# Substitutions in a minibinder against a Calditrichota protein

The target is a Calditrichota protein of the glyoxalase/bleomycin resistance/extradiol dioxygenase family, or possibly one domain of it.

Target sequence: MMVLIDEVLETCLYVNDIDVAEEFYSRLLNAAAYSRQGERHVFFRVGKTMLLLFNPDETGKPGSVPAHGARGPGHVAFTVSHARIDFWHARLRELDIEIEQEHDWPSGGKSIYFRDPFNNSLELATKDTWP

Starting binder: NLSEGERKKIAKIIKKIIKEGKKKATGLMFLALDLTQKGDPKDKEIIEELEEEIEILEEIIEELYRMLREV

Structure prediction before any mutation:
Amino acid sequence: MMVLIDEVLETCLYVNDIDVAEEFYSRLLNAAAYSRQGERHVFFRVGKTMLLLFNPDETGKPGSVPAHGARGPGHVAFTVSHARIDFWHARLRELDIEIEQEHDWPSGGKSIYFRDPFNNSLELATKDTWP
Amino acid sequence: NLSEGERKKIAKIIKKIIKEGKKKATGLMFLALDLTQKGDPKDKEIIEELEEEIEILEEIIEELYRMLREV
Repeated sequence: MMVLIDEVLETCLYVNDIDVAEEFYSRLLNAAAYSRQGERHVFFRVGKTMLLLFNPDETGKPGSVPAHGARGPGHVAFTVSHARIDFWHARLRELDIEIEQEHDWPSGGKSIYFRDPFNNSLELATKDTWP
Repeated sequence: NLSEGERKKIAKIIKKIIKEGKKKATGLMFLALDLTQKGDPKDKEIIEELEEEIEILEEIIEELYRMLREV
């Protein structure tokens, strides 16, 4: 089958405080922000993909690109290898982040679920979750 | 061609190797993270060596999981 799109370039979550988002995601990812625009957004590079944190109060306004925004909890899964699952279990505790659920998928994949400060659902998942 | 009993023995051995590999990888990952966060330039080469060892373990563990599915 001919594949017409290479991959997902970016994904986003909505937050209502860019300072809090920058602090949380820089600690979680152990990385500095890729870029930030005041109270509008902060971006992080995660491998080849961009994670974009937007304030919908700002992105909903007219601007140089089309407006967007959503309310309520979003969801993003980050890929980690099987070798890193136990490390991440321990690291989330070290970061004082509560693990909401651990899940074993029928494929043999594994997931760890937790929340950011804005109640977005975050997930660390092994690639074989989707075989 | 392996018997069902032989397949179960092999699976148990693979699971043991995975468990020990994950334990070692976790230790190396925390050490590498700690050195990186301290930011001492003298640790750059050690951090790179730790990252290489972690990558090797990741590749081995992923291969062992793939083998486990086939057993």

The 71-residue binder presents two helices. The first lies against target Phe87 and its helical neighbours, reaching target Asn30. The second meets the target loop from Ser81 to Arg84. All structures here are models, and the outcomes are predictions drawn from them rather than measurements.

Each candidate alters the reference, the best binder so far, which is initially the starting design.

## Lysine 22 to arginine, glutamate 62 to valine

Problem: Binder Lys22 rests on target His82, whose backbone hydrogen-bonds to binder Glu62. What happens when both change?

Solution: The candidate ranks far lower. Its placement is too uncertain to reveal contacts, though valine's side chain cannot supply that hydrogen bond.

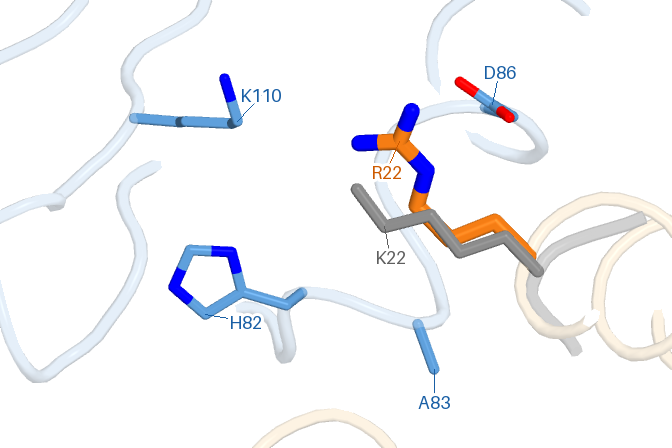
Lysine 22 to arginine near target His82 and Ala83, with the old side chain gray, the new orange and target residues blue. Here and below, any dashes link polar atoms that lie close in one sampled model; the text goes by what most predictions agree on, which may be fewer bonds.

## Threonine 26 to aspartate, phenylalanine 30 to glutamine

Problem: Both binder residues touch target Phe87, and Phe30 also covers target Ala90, Arg91 and Glu94. How do more polar replacements fare?

Solution: Predicted affinity decreases sharply, and no reliable pose emerges. Polar groups may cover this largely nonpolar patch poorly.

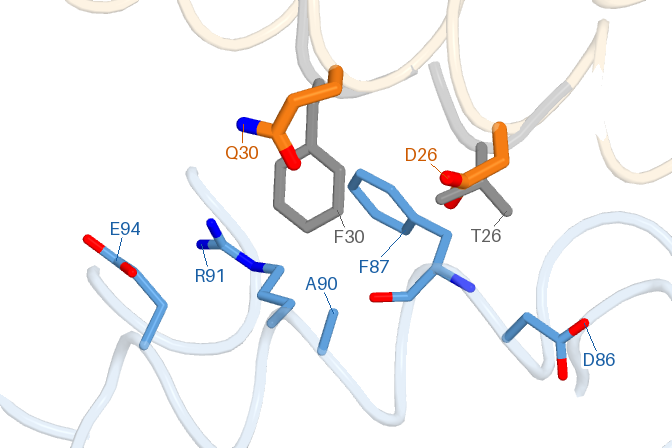
Threonine 26 to aspartate and phenylalanine 30 to glutamine beside target Phe87 and Ala90.

## Lysine 22 to glutamine, methionine 29 to serine

Problem: Binder Lys22 touches target His82, while binder Met29 lies against target Ala83, Arg84 and Phe87. What follows from shortening both?

Solution: This candidate ranks higher and becomes the reference. Gln22 hydrogen-bonds to the target's His82 backbone, and Ser29 to its Arg84 while still touching Phe87. Binder Gln22 and Ala25 now contact target Ala83, suggesting a closer fit, though neither substitution can be credited alone.

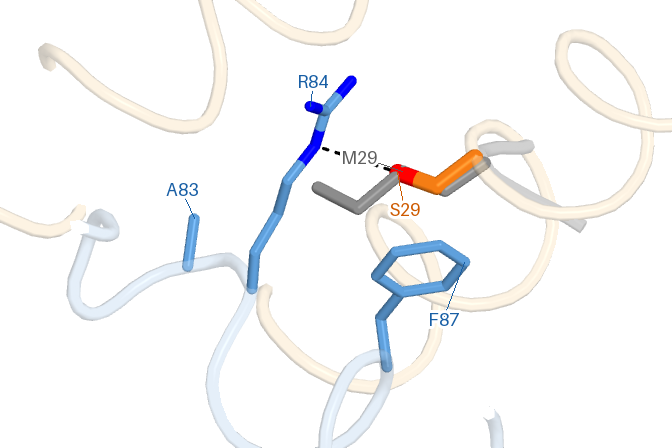
Methionine 29 to serine near target Ala83, Arg84 and Phe87.

## Glutamate 58 to aspartate, tyrosine 65 to histidine

Problem: Binder Glu58 hydrogen-bonds to target Ser81 and pairs with target Arg84; binder Tyr65 touches target His82 and Lys110. How do smaller versions compare?

Solution: They are predicted to bind worse. Asp58 and His65 hydrogen-bond to the target's Ala83 backbone and His82, respectively. Shorter reach probably costs the Ser81 bond, Arg84 salt bridge and Lys110 contact.

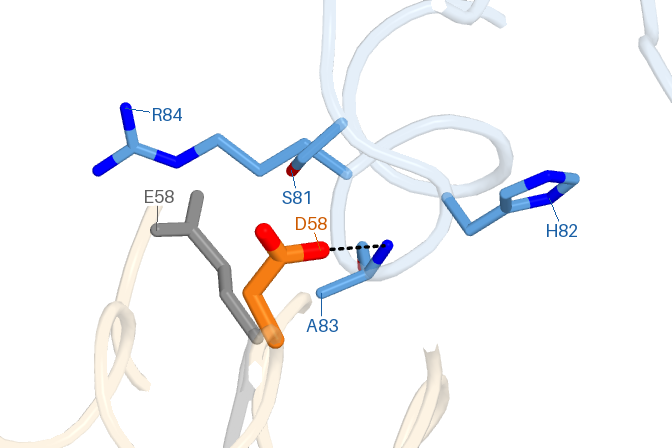
Glutamate 58 to aspartate beside target Ser81, Ala83 and Arg84.

## Serine 29 to phenylalanine, glutamate 62 to aspartate

Problem: Binder Ser29 hydrogen-bonds to target Arg84, and binder Glu62 now sits near the similarly charged target Asp128. What does this pair do?

Solution: The ranking falls steeply. Phe29 meets target Ala83, Arg84 and Phe87 without the hydrogen bond, and Asp62 only grazes the loop. Binder Gln22 and Ala25 leave target Ala83, perhaps pushed away by the ring.

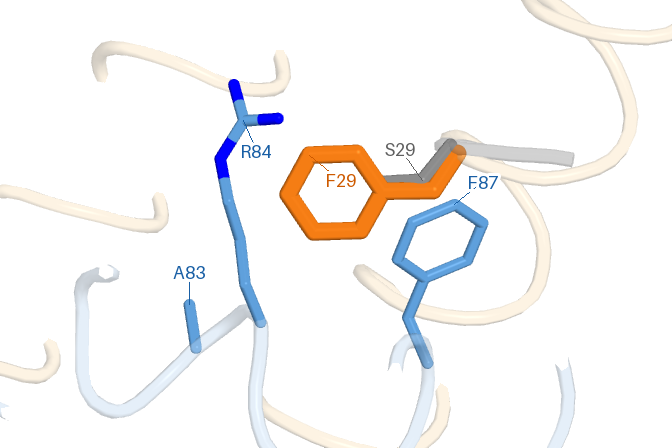
Serine 29 to phenylalanine against target Ala83, Arg84 and Phe87.

## Glutamate 62 to isoleucine, tyrosine 65 to phenylalanine

Problem: Binder Glu62 neighbours target Asp128, and binder Tyr65 touches target His82 and Lys110. What is the effect of removing their polar groups?

Solution: Predicted affinity decreases greatly. Ile62 finds no lasting partner, and Phe65 keeps only target His82. Binder Glu58 trades its bond to target Ser81 for the His82 backbone, and binder Phe30 loses target Arg91, suggesting an unfavourable shift despite a new salt bridge to Arg84.

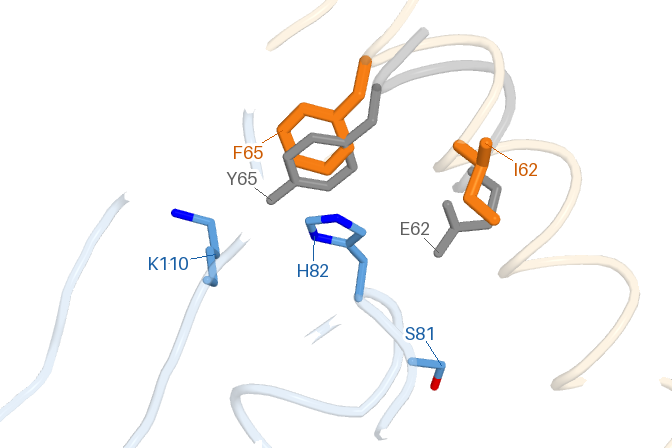
Glutamate 62 to isoleucine and tyrosine 65 to phenylalanine near target His82 and Lys110.

## Phenylalanine 30 to tyrosine, leucine 33 to phenylalanine

Problem: Binder Phe30 and Leu33 share target Phe87 and Arg91, with Leu33 also touching target Asn30. How does extra bulk fare?

Solution: The candidate ranks much lower and cannot be placed with confidence. Crowding is a possible cause.

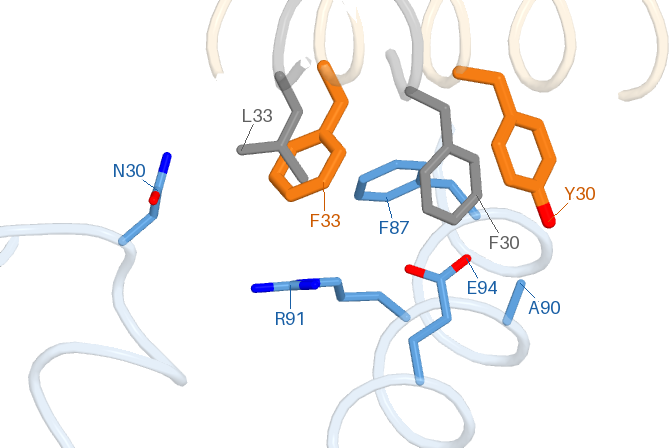
Phenylalanine 30 to tyrosine and leucine 33 to phenylalanine around target Phe87 and Arg91.

## Glutamine 22 to alanine, glutamate 62 to glutamine

Problem: Binder Gln22 hydrogen-bonds to the target's His82 backbone, while binder Glu62 lies near target Asp128. What comes of trimming one and neutralizing the other?

Solution: The result is predicted to bind far worse. Ala22 only brushes the target, Gln62 has no stable contact, and binder Gln37 releases target Asn30. Lost hydrogen bonds may outweigh any relief from repulsion.

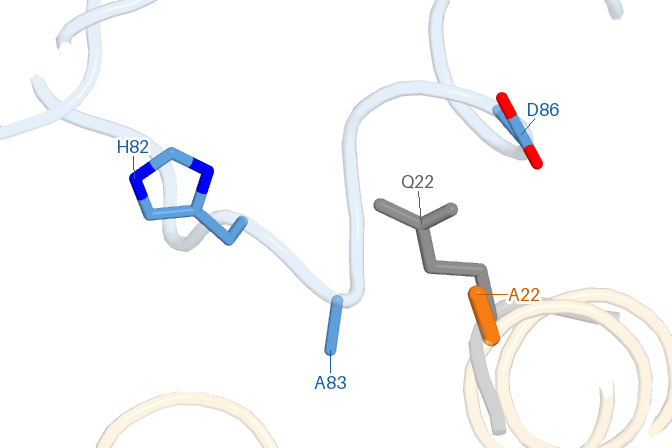
Glutamine 22 to alanine near target His82, Ala83 and Asp86.

## Phenylalanine 30 to leucine, glutamate 62 to tyrosine

Problem: Binder Phe30 spans target Phe87, Ala90, Arg91 and Glu94, and binder Glu62 neighbours target Asp128. What if the first loses a ring and the second gains one?

Solution: Predicted affinity decreases substantially. Tyr62 reaches target Lys127, but Leu30 retains only target Phe87, suggesting that a nonpolar side chain here also needs breadth.

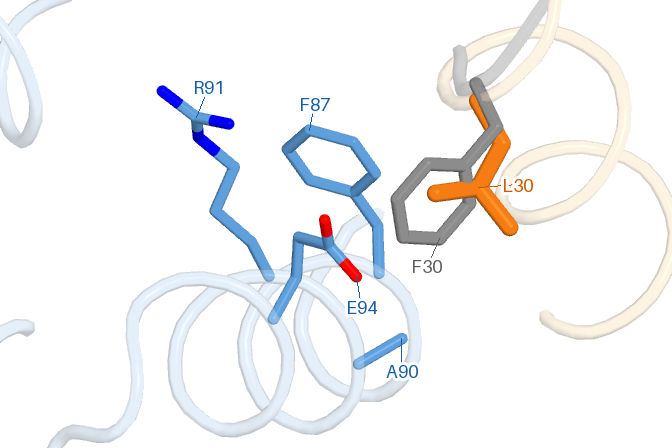
Phenylalanine 30 to leucine facing target Phe87, Ala90, Arg91 and Glu94.

## Glutamine 22 to histidine, isoleucine 61 to valine

Problem: Binder Gln22 and Ile61 both contact target His82 and Ala83. How do these replacements compare?

Solution: They rank lower. His22 preserves the backbone hydrogen bond and adds target Asp86, while Val61 keeps its partners. The contacts leave the decline unexplained.

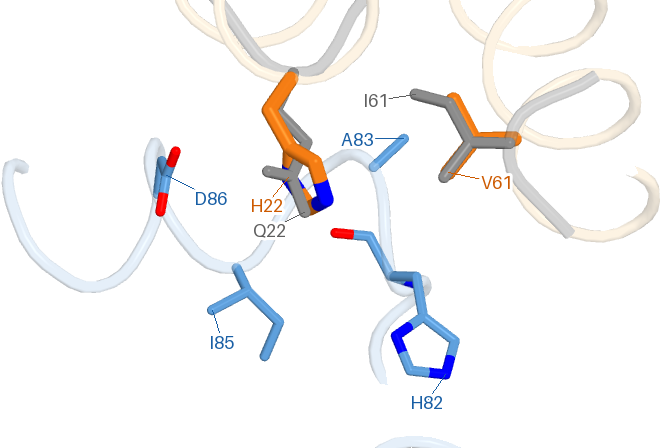
Glutamine 22 to histidine and isoleucine 61 to valine around target His82 and Ala83.

## Glutamine 37 to histidine, isoleucine 54 to glutamate

Problem: Binder Gln37 hydrogen-bonds to target Asn30, and binder Ile54 skims target Arg84. What do a ring and a charge bring?

Solution: Predicted affinity decreases. His37 keeps the hydrogen bond and Glu54 forms a salt bridge with target Arg84, so the contacts offer no clear reason.

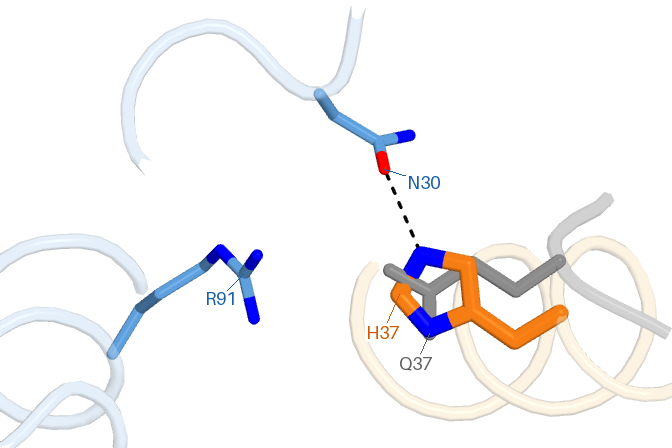
Glutamine 37 to histidine beside target Asn30 and Arg91.

## Serine 29 to lysine, leucine 33 to phenylalanine

Problem: Binder Ser29 bonds to target Arg84, and binder Leu33 touches target Asn30, Phe87 and Arg91. What happens when both grow?

Solution: The candidate ranks far lower, with no dependable pose. Crowding, or lysine's positive charge near target Arg84, could be responsible.

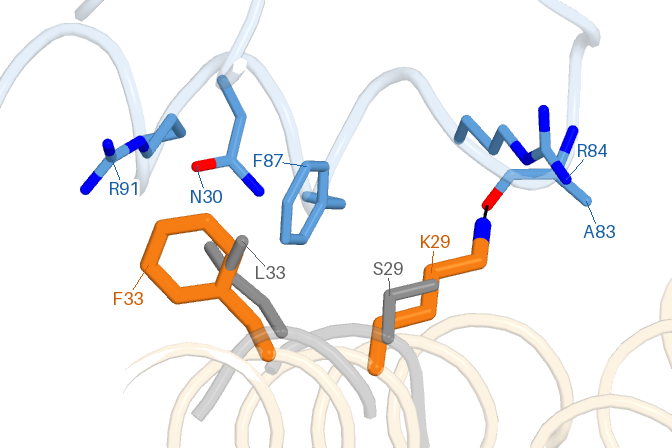
Serine 29 to lysine and leucine 33 to phenylalanine near target Arg84 and Phe87.

## Threonine 36 to asparagine, glutamate 62 to aspartate

Problem: Binder Thr36 grazes target Asn30, while binder Glu62 neighbours target Asp128. How does this combination perform?

Solution: It is predicted to bind better and becomes the reference. Asn36 hydrogen-bonds to target Asn30, and Asp62, barely reaching target His82, no longer crowds Asp128. Binder Arg69 moves from target Asp128 to the Ser107 backbone, and binder Glu58 loses its salt bridge. New hydrogen bonds and reduced repulsion may both contribute.

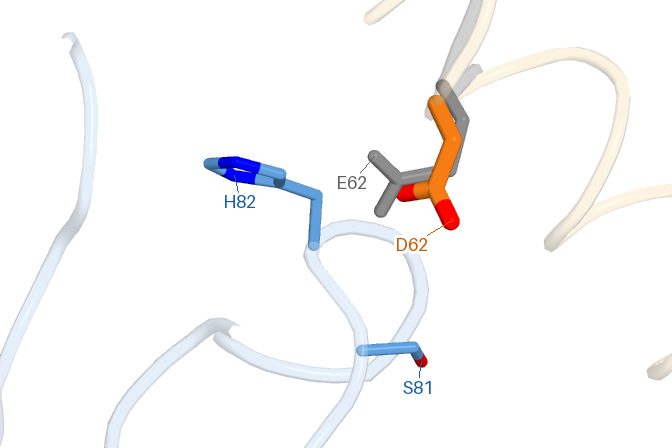
Glutamate 62 to aspartate near target Ser81 and His82.

## Serine 29 to isoleucine, phenylalanine 30 to glutamate

Problem: Binder Ser29 bonds to target Arg84, and binder Phe30 spans target Phe87 to Glu94. What if their polar and nonpolar characters are swapped?

Solution: The ranking drops a long way. Ile29 touches target Arg84 without hydrogen bonding, and Glu30 keeps only target Phe87. Binder Leu33 and Asn36 both lose target Asn30, suggesting that this end of the helix loosens.

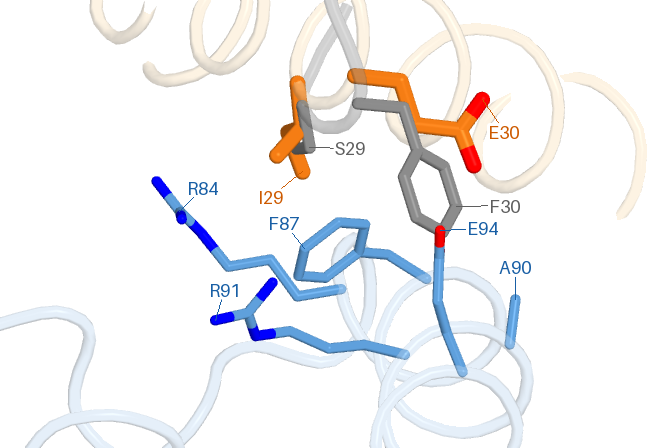
Serine 29 to isoleucine and phenylalanine 30 to glutamate near target Arg84 and Phe87.

## Glutamate 4 to lysine, arginine 69 to methionine

Problem: Binder Glu4 has no regular target partner, and binder Arg69 hydrogen-bonds to the target's Ser107 backbone. What do these charge changes do?

Solution: Predicted affinity is about the same, so the reference stays. Lys4 remains unengaged, while Met69 rests on target Ser107 and Gly108, perhaps offsetting the lost bond.

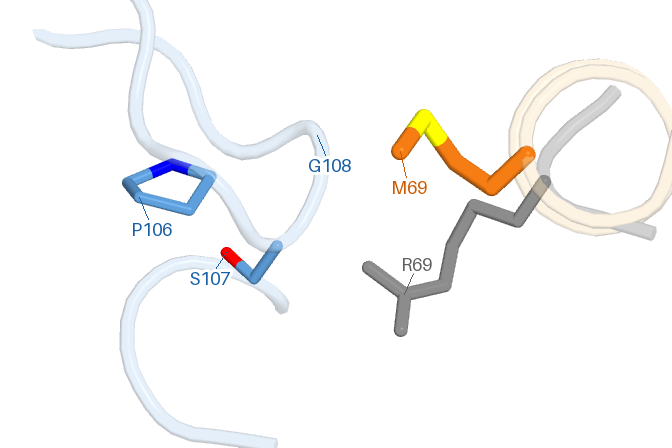
Arginine 69 to methionine beside target Ser107 and Gly108.

## Serine 29 to phenylalanine, phenylalanine 30 to aspartate

Problem: Binder Ser29 bonds to target Arg84, and binder Phe30 covers the patch around target Ala90. What happens if the ring moves one position earlier?

Solution: The candidate is predicted to bind much worse. Phe29 touches target Arg84 and Phe87, but Asp30 reaches only Phe87, and binder Gln22 loses target Ala83. The relocated ring apparently cannot replace the original coverage.

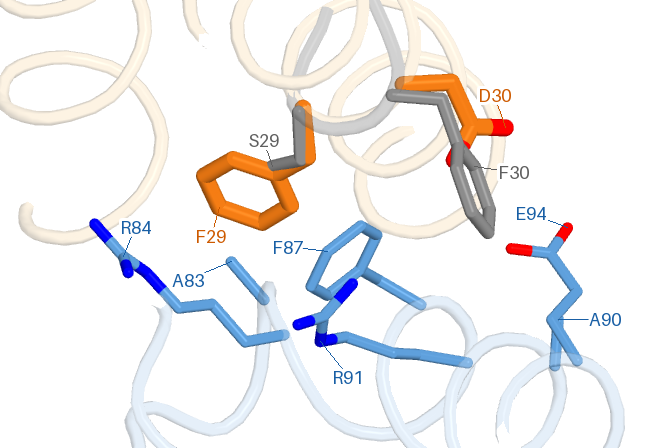
Serine 29 to phenylalanine and phenylalanine 30 to aspartate around target Arg84, Phe87 and Ala90.

## Threonine 26 to tyrosine, glycine 27 to valine

Problem: Binder Thr26 touches target Phe87 and hydrogen-bonds to its backbone; binder Gly27 makes no lasting contact. How do larger residues compare?

Solution: The ranking barely moves, and the reference is retained. Tyr26 spreads across target Asp86, Phe87 and Ala90, while Val27 stays unengaged. Wider packing may balance losing the hydrogen bond and binder Phe30's contact with target Glu94.

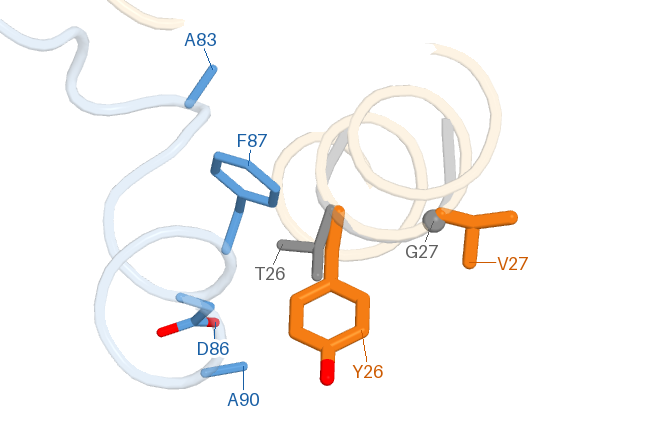
Threonine 26 to tyrosine and glycine 27 to valine near target Asp86, Phe87 and Ala90.

## The final design and what the target wants

The best design carries lysine 22 to glutamine, methionine 29 to serine, threonine 36 to asparagine and glutamate 62 to aspartate. It ranks far higher than the start, with a confidently modelled interface.

Final binder: NLSEGERKKIAKIIKKIIKEGQKKATGLSFLALDLNQKGDPKDKEIIEELEEEIEILEEIIDELYRMLREV

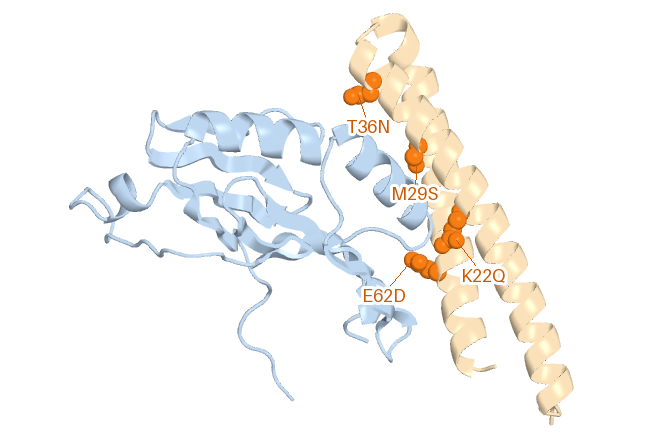
The final complex, with the target pale blue, the binder pale orange and side chains differing from the start as orange spheres.

Because substitutions come in pairs, individual preferences are inferences. On the first helix, the predictions favor Phe30 and Leu33 over the target patch around Phe87 and Arg91. They favor a small polar Ser29 beside target Arg84, and amides for hydrogen bonding: Gln22 to the target's His82 backbone, and Asn36 and Gln37 to target Asn30.

On the second helix, they favor Glu58 reaching target Ser81, nonpolar Ile54 and Ile61 against the loop, Tyr65 spanning target His82 and Lys110, and a short Asp62, at least alongside Asn36. Binder position 26 appears to accept threonine or tyrosine, and position 69 arginine or methionine.

The predictions argue against bulk at binder position 29, phenylalanine at 33, uncharged replacements at 62 and every tested replacement of Phe30. A salt bridge to target Arg84 is no guarantee of a higher rank, as several lower-ranking candidates gain one.